Ranking nanobody mutants against a fungal acylphosphatase

The target, an acylphosphatase from Aspergillaceae: MADLVQILFSVSGSVQGPTLIIYRDFTQKAAVRQKLKGWCRNTTCGRVEGEVQGDQAAMKKFLQEIDKGPRMSHVVKVEKKNMEPHEREDSFEVLRTGESMFHSGS

The starting binder, a nanobody (VHH) of 118 residues: QVQLVESGGGLVQPGGSLRLSCAASGFTFSDYSFIWVRQAPGKGPEWIAYIDDDGDTAGDDSTKGRFTISRDNAKNTLYLQMTSLKPEDTALYYCARIDDEQFDPDYRGPGTQVTVSS

The predicted pose of the binder on its target:
Amino acid sequence: MADLVQILFSVSGSVQGPTLIIYRDFTQKAAVRQKLKGWCRNTTCGRVEGEVQGDQAAMKKFLQEIDKGPRMSHVVKVEKKNMEPHEREDSFEVLRTGESMFHSGS
Amino acid sequence: QVQLVESGGGLVQPGGSLRLSCAASGFTFSDYSFIWVRQAPGKGPEWIAYIDDDGDTAGDDSTKGRFTISRDNAKNTLYLQMTSLKPEDTALYYCARIDDEQFDPDYRGPGTQVTVSS
Repeated sequence: MADLVQILFSVSGSVQGPTLIIYRDFTQKAAVRQKLKGWCRNTTCGRVEGEVQGDQAAMKKFLQEIDKGPRMSHVVKVEKKNMEPHEREDSFEVLRTGESMFHSGS
Repeated sequence: QVQLVESGGGLVQPGGSLRLSCAASGFTFSDYSFIWVRQAPGKGPEWIAYIDDDGDTAGDDSTKGRFTISRDNAKNTLYLQMTSLKPEDTALYYCARIDDEQFDPDYRGPGTQVTVSS
């Protein structure tokens, strides 16, 4: 039986401006390749954050990919919070930039 | 096959404006993300603007919102609108396509020279 898991995540790193959008788009494509559901977005404090749900093995591969990042990125930290899985749409979307779910302010 | 050709560079006075174009051919333009990169003599390349396949954009802090990237999928053309130009913006400007899996540049154009001088 597949083990369904759900995680909130926050990724920090990279100091070049366009790299954050590239990393956000990389994250979405990685989730889609692993058939995971959820969303990601940039934050006003310079992170990529999101929520991801799916099979535990696929989740592990996804987390390894985003920890590595695309060649031009410089990932410093991936923060995670486990959640109880809930019903959700069969998609992984990029959302508008918002405030961090993990950190407040500057 | 894949070809990117920039145009619109030239000599401009400080405070002036330029619009650069990047004409693309040999691939489905609307499927790809793009960047503008600049390189001054003796310096490394600097990624200054990005646009994804959905039209979402980002600029580098060094340009402080003075540069705007855009695309016209019907014309297979990428643009960079430059305003409030400064001498430090003098560089060779080129566009590059971002591959759709590893998000790395795979093809670039020869570039167009922008020179900001009084």

The site on the target was mostly helical. Its helices supplied hydrophobic Ile21, Ile22, Phe26 and Met72, acidic Asp25, and basic Arg24, Lys29, Arg33 and Arg71, while loops added Gly17, Pro18 and Pro70. Residues are numbered sequentially along each chain, without an antibody numbering scheme.

All structures and binding effects described here were computed, not measured. Each mutant was compared with its parent, the best design up to that point, and its edits were carried forward only if it ranked higher. The first parent was the starting nanobody, which could not be placed reliably on the target.

Mutant 1. A58L, in the binder's CDR2, was predicted to impair binding. The edit replaced a methyl group with a larger, branched hydrophobic side chain. Neither parent nor mutant had a dependable position on the target, so contacts could not explain the result.

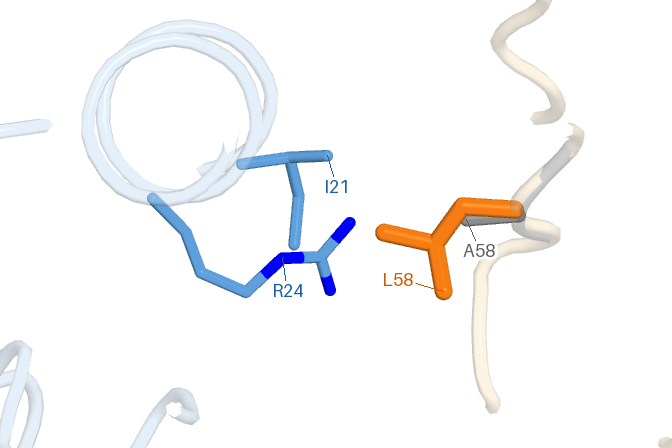
A58L near target Ile21 and Arg24, with the parent laid onto the mutant's pose, the old side chain in gray, the new one in orange and target residues in blue. Dashes in these pictures mark polar contacts in a single prediction; the description keeps to bonds found in a majority of the models.

Mutant 2. A58S left predicted binding about the same. Serine added only a hydroxyl, which may have made it easier to accommodate than leucine, but the arrangement of the complex remained uncertain. Ala58 stayed.

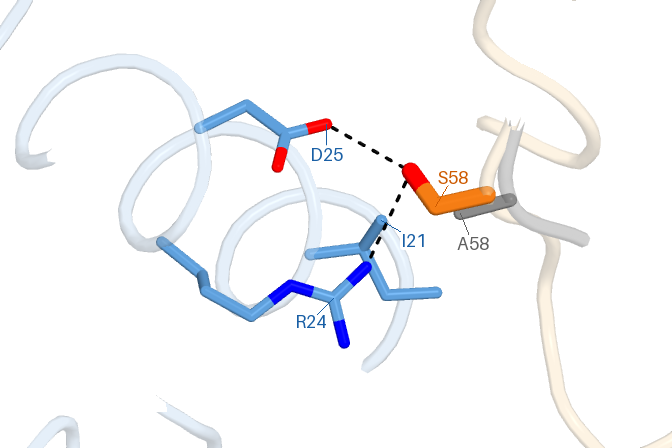
A58S near target Ile21, Arg24 and Asp25, with the parent laid onto the mutant's pose.

Mutant 3. With Q102T, in CDR3, the modelled interaction got much stronger. The nanobody now took up a well-defined position, although Thr102 itself only grazed target Phe26 and Pro70. Such light contact hardly accounted for the gain, and the shorter, beta-branched side chain may instead have favored a loop shape that fitted the site. This mutant became the parent.

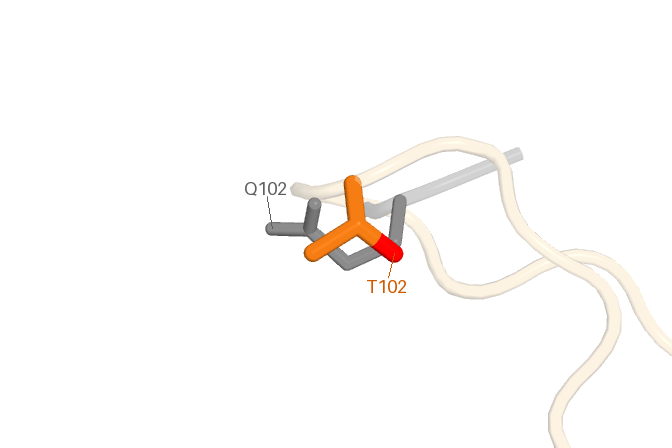
Q102T in close-up, with no target residue near enough to be drawn.

Mutant 4. T102M was predicted to be harmful. Where threonine had brushed target Phe26 and Pro70, methionine kept only the faint contact with Pro70, and the neighboring binder residue Phe103 stopped resting against that proline. Both glutamine and methionine had now ranked below threonine, suggesting that a long side chain here unsettled the loop.

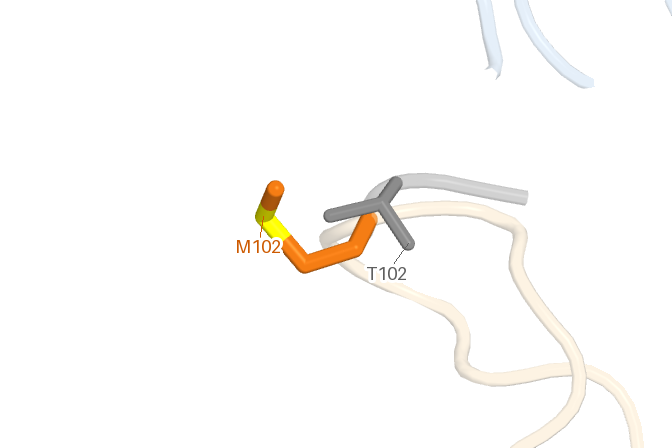
T102M in close-up, with no target residue within drawing distance.

Mutant 5. D53L, in CDR2, made the modelled interaction much weaker. In the parent, Asp53 formed a salt bridge with target Lys29. Leucine has a similar branched shape but no charge to offer the lysine, and the mutant could no longer be positioned with confidence. The charge pair probably helped to anchor the nanobody.

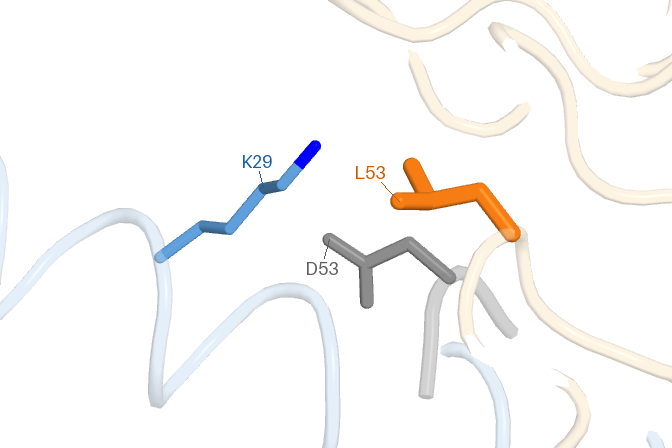
D53L shown with target Lys29.

Mutant 6. D52N, also in CDR2, was predicted to improve binding greatly. Binder Asp52 had held its negative charge close to that of target Asp25, whereas Asn52 formed a hydrogen bond with the same residue. An amide is nearly the size of a carboxylate, but it is neutral and can donate a hydrogen bond, so the edit apparently turned repulsion into attraction. Asn52 joined Thr102 in the new parent.

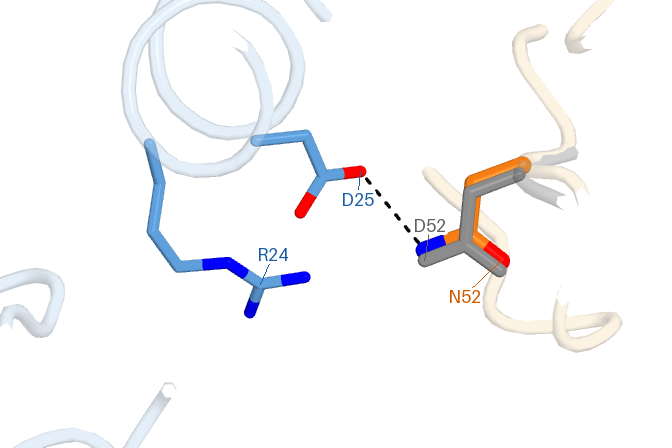
D52N beside target Arg24 and Asp25.

Mutant 7. Y50F in CDR2 and F103Y in CDR3 were together predicted to be very harmful. Without its hydroxyl, residue 50 lost a hydrogen bond to target Asp25 and its contact with Pro18, though it still lay against Ile21, Ile22 and Asp25. Tyr103 kept the phenylalanine's contacts with target Ile22, Asp25, Phe26, Lys29 and Pro70 and made its own hydrogen bond to Asp25. Elsewhere, the salt bridge from binder Asp56 to target Arg24 disappeared, as did the backbone hydrogen bond from binder Glu101 to target Arg33. The new bond evidently did not compensate, but neither edit could be blamed alone.

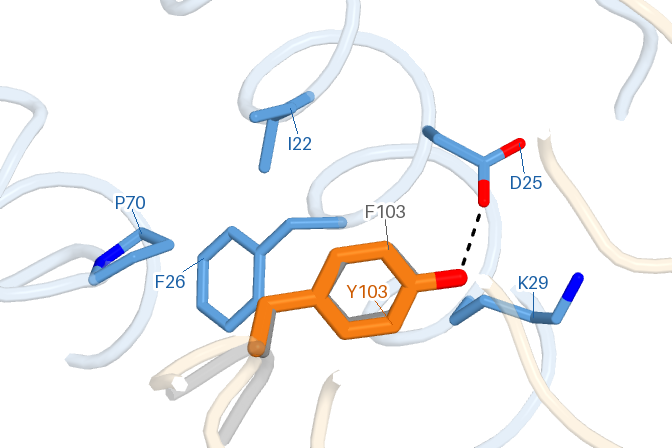
F103Y among target Ile22, Asp25, Phe26, Lys29 and Pro70.

Mutant 8. Y50I weakened the modelled interaction. Isoleucine still covered target Pro18, Ile21 and Ile22 but gave up both the packing and the hydrogen bond with Asp25. Binder Asp60 and Ile98 picked up contacts with target Pro18 and Ile22, respectively. Against that, binder Trp47 parted from Ile22, Asp53 lost its salt bridge, and Glu101 lost its backbone bond to Arg33. A purely hydrophobic side chain seemed to do only part of the tyrosine's job.

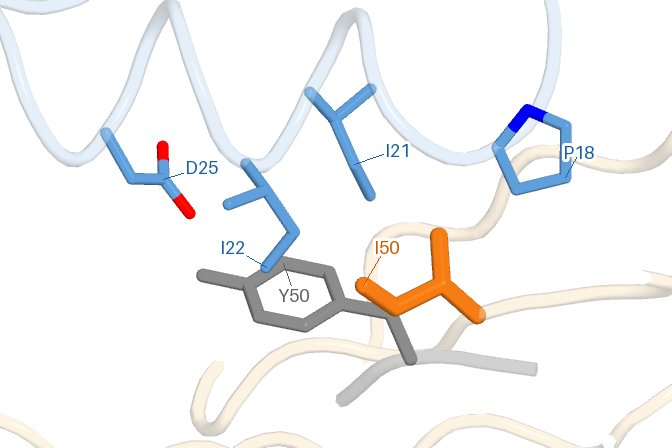
Y50I with target Pro18, Ile21, Ile22 and Asp25.

Mutant 9. The CDR3 pair D100P and E101Y was predicted to be harmless, ranking about level with the parent. Pro100, like the aspartate, only skimmed target Lys29 and Arg33. Tyr101 still leaned on Arg33 but traded the backbone hydrogen bond with it for a hydrogen bond to target Glu65. Gain and loss may have cancelled, and neither edit was kept.

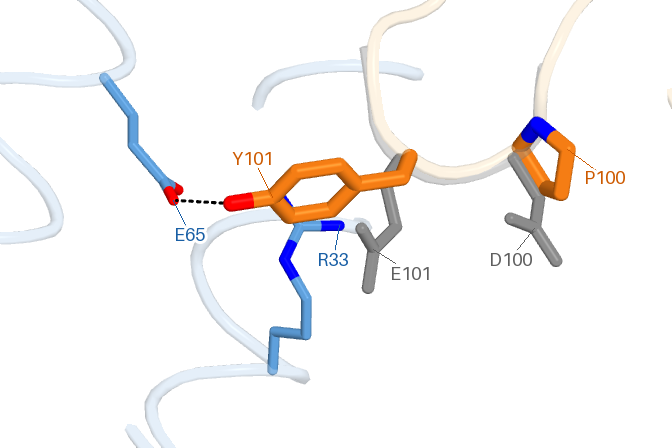
D100P and E101Y with target Arg33 and Glu65.

Mutant 10. I35F, in CDR1, was predicted to impair binding severely. Ile35 had been in marginal contact with target Ile22. The larger phenylalanine pressed against target Met72 instead, while Trp47, in the binder's framework, lost its hold on Ile22. The ring may have crowded a hydrophobic region that was already well filled.

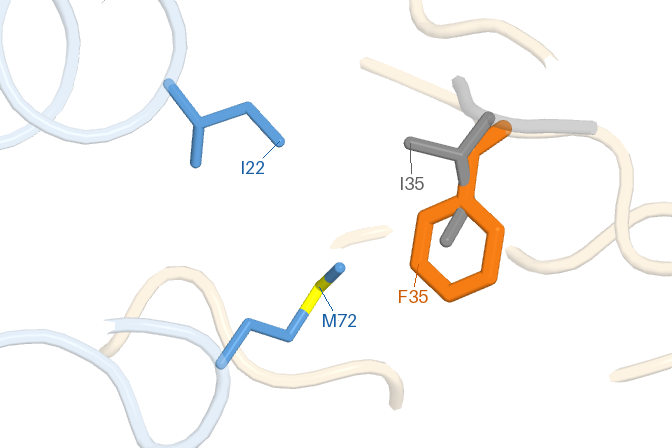
I35F near target Ile22 and Met72.

Mutant 11. The modelled interaction got weaker with A58Q. In this parent, Ala58 sat against target Pro18 and Ile21, and glutamine kept those contacts while adding a hydrogen bond to the Ile21 backbone. The contacts alone did not explain the decline. Confining a long side chain may have cost more than the bond returned, which would fit the earlier penalty for leucine and tolerance of serine.

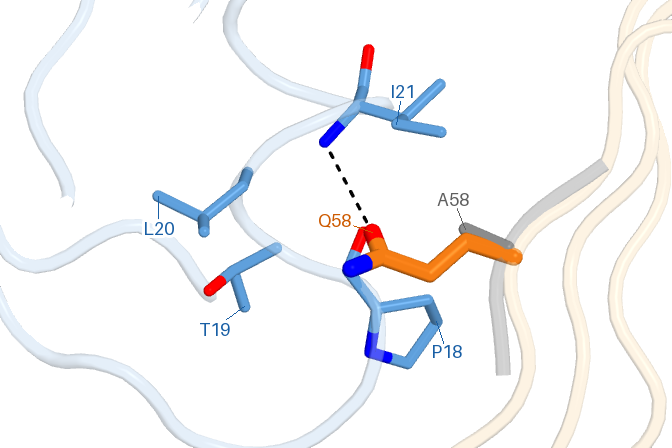
A58Q alongside target Pro18, Thr19, Leu20 and Ile21.

Mutant 12. D100W, in CDR3, was predicted to be highly harmful. Despite its size, tryptophan made only the same glancing contacts with target Lys29 and Arg33 as aspartate, and binder Glu101 no longer lay against Arg33. Bulk seemed a likelier cause than the missing charge, since uncharged proline had been tolerated here, albeit alongside E101Y.

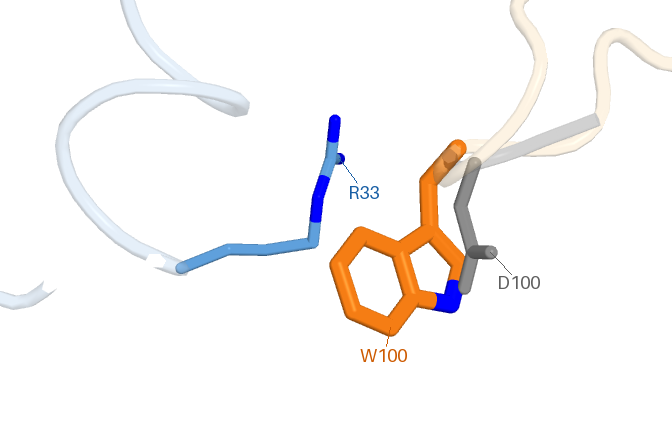
D100W shown with target Arg33.

Mutant 13. D53L, this time in the parent carrying Asn52, was predicted to impair binding sharply. The salt bridge to target Lys29 vanished, and Leu53 found no lasting partner. Binder Tyr50 also lost its packing against target Asp25, and binder Ala58 came away from target Pro18, although Asp60 gained contact with that proline. The same result in two parents strengthened the case for a negative charge at position 53.

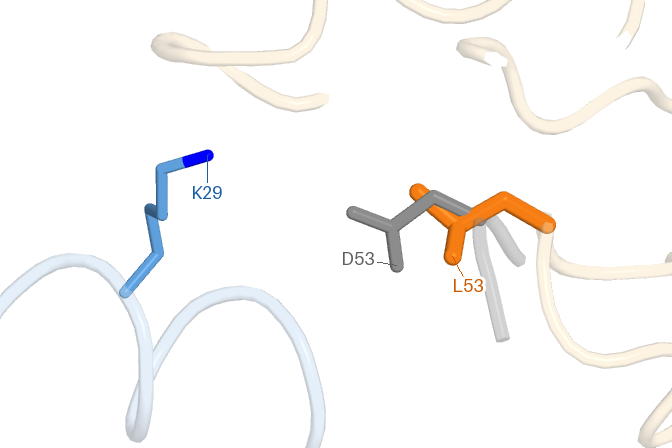
D53L in close-up with target Lys29.

Mutant 14. Y50R left the modelled interaction far weaker. Tyrosine had spanned target Pro18, Ile21 and Ile22 while hydrogen bonding to Asp25, but with arginine no reliable binding arrangement emerged. Arginine could in principle pair with Asp25, yet its flexible, charged side chain was probably a poor substitute for a ring on that hydrophobic surface.

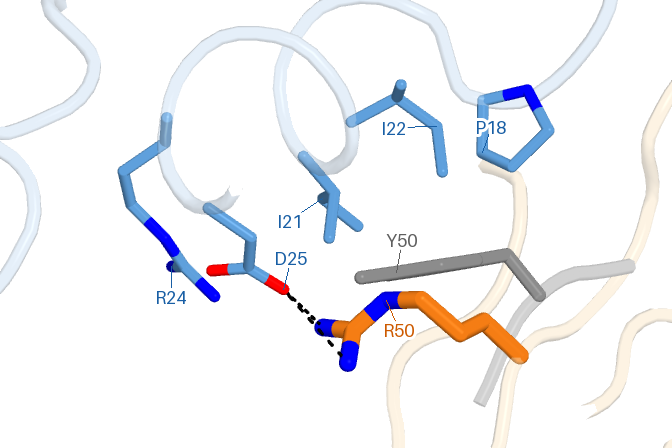
Y50R with target Pro18, Ile21, Ile22, Arg24 and Asp25.

Mutant 15. D56V in CDR2, combined with I98L in CDR3, was predicted to be helpful. The salt bridge from Asp56 to target Arg24 gave way to a light touch from valine. Leu98 just reached target Ile22, whereas Ile98 had made no consistent contact, and binder Glu101 lost its backbone hydrogen bond to target Arg33. These contacts did not readily explain the gain, and neither edit was tested alone. Both were carried into the new parent.

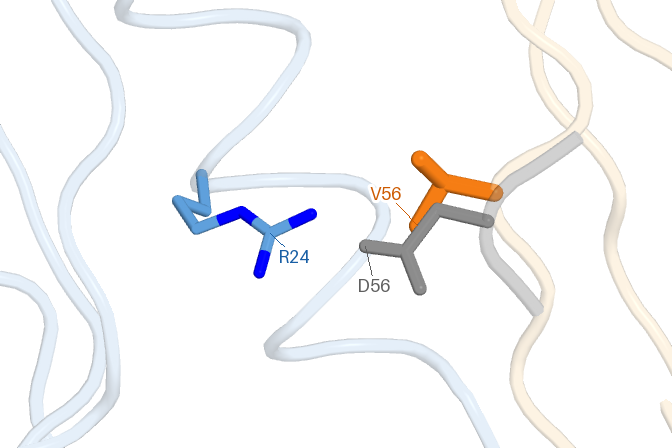
D56V next to target Arg24.

Mutant 16. E101Y, now on its own, made no appreciable difference to predicted binding. Tyrosine preserved the glutamate's packing against target Arg33, restored the backbone hydrogen bond to it, and added a bond to target Glu65. Polar bonds can be worth little where water competes for the same groups, which may have been the case here. The parent kept Glu101.

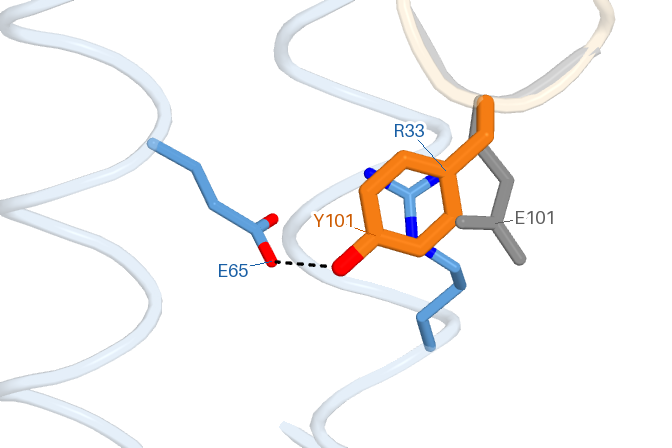
E101Y with target Arg33 and Glu65.

Mutant 17. With G59Y in CDR2 and E101M in CDR3, the modelled interaction stayed about as strong. Tyr59 engaged target Gly17 and Pro18 as lightly as glycine had, and Met101 took over the contact with target Arg33. Binder Asp104 gained a salt bridge to target Arg71, while binder Asp60 lost its hydrogen bond to the Gly17 backbone. These shifts may have balanced out, and the parent was unchanged.

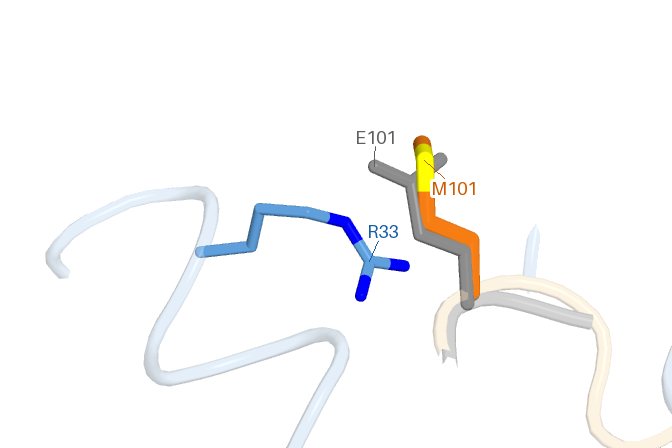
E101M beside target Arg33.

Mutant 18. Y50R, repeated in the parent carrying Val56 and Leu98, was predicted to be very harmful. Removing the tyrosine, with its hydrophobic contacts and its hydrogen bond to target Asp25, again left the nanobody's placement uncertain. The intervening edits had apparently done nothing to relax the requirements at position 50.

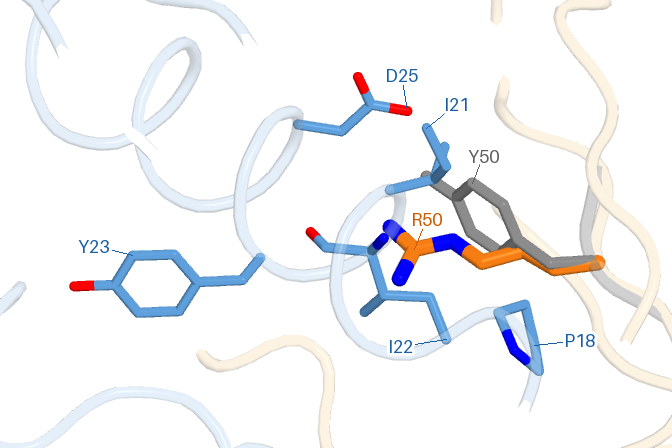
Y50R laid onto the parent's pose, with target Pro18, Ile21, Ile22, Tyr23 and Asp25.

Mutant 19. T102M and D104Y, both in CDR3, greatly weakened the modelled interaction. Met102 exchanged threonine's faint contacts with target Phe26 and Pro70 for packing against Lys68 and a backbone-to-backbone hydrogen bond with Arg71. Tyr104 stayed against Arg71 but lacked the aspartate's hydrogen bond to its backbone. Binder Asp100 gained a backbone bond to target Arg33, and binder Trp47 lost contact with target Pro18. The loop may have settled less favorably. Methionine had been unfavorable in an earlier parent, but the share due to D104Y was not isolated.

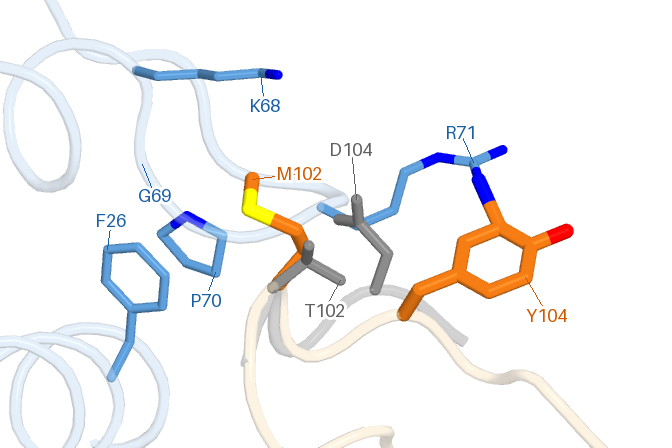
T102M and D104Y with target Phe26, Lys68, Gly69, Pro70 and Arg71.

The best design overall was mutant 15, carrying D52N, D56V, I98L and Q102T. It ranked far above the starting nanobody, and its interface was predicted with confidence.

Its sequence: QVQLVESGGGLVQPGGSLRLSCAASGFTFSDYSFIWVRQAPGKGPEWIAYINDDGVTAGDDSTKGRFTISRDNAKNTLYLQMTSLKPEDTALYYCARLDDETFDPDYRGPGTQVTVSS

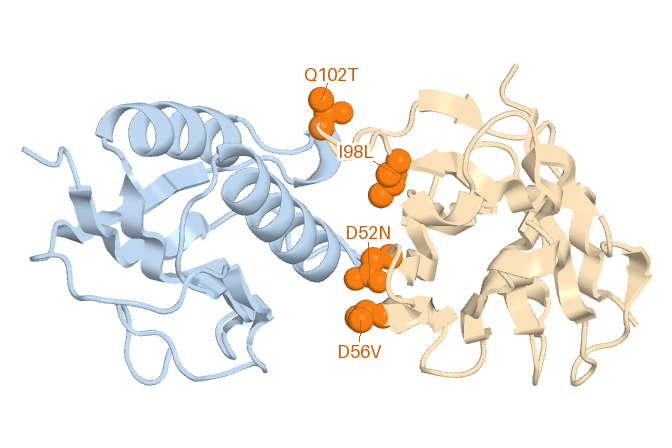
The whole final complex, with the target in pale blue, the binder in pale orange and the side chains that differ from the start as orange spheres.

Taken together, the predictions favored a binder that covered the target's hydrophobic patch at Pro18, Ile21 and Ile22 while satisfying the charged residues beside it. Binder Tyr50 did both, laying its ring on the patch and hydrogen bonding to target Asp25. The neighboring binder positions had distinct needs: a neutral hydrogen-bond donor, Asn52, facing Asp25, and an acid, Asp53, facing target Lys29.

Around this center, the binder's aromatic Trp47 covered target Pro18, Ile22 and Met72, and Phe103 lay between the helix bearing Phe26 and the loop at Pro70. Binder Asp60 and Asp104 bonded to the target backbone at Gly17 and Arg71, respectively, although none of these four binder residues was edited alone. The predictions also favored a small residue at binder position 58, threonine at 102, and Val56 with Leu98 as a pair. Position 101, against target Arg33, accepted glutamate, tyrosine or methionine.

The binder features to avoid, by the same predictions, were a negative charge at 52, loss of the acid at 53, replacement of the tyrosine at 50, large rings at 35 or 100, and long side chains at 58 or 102, even when they offered an extra hydrogen bond.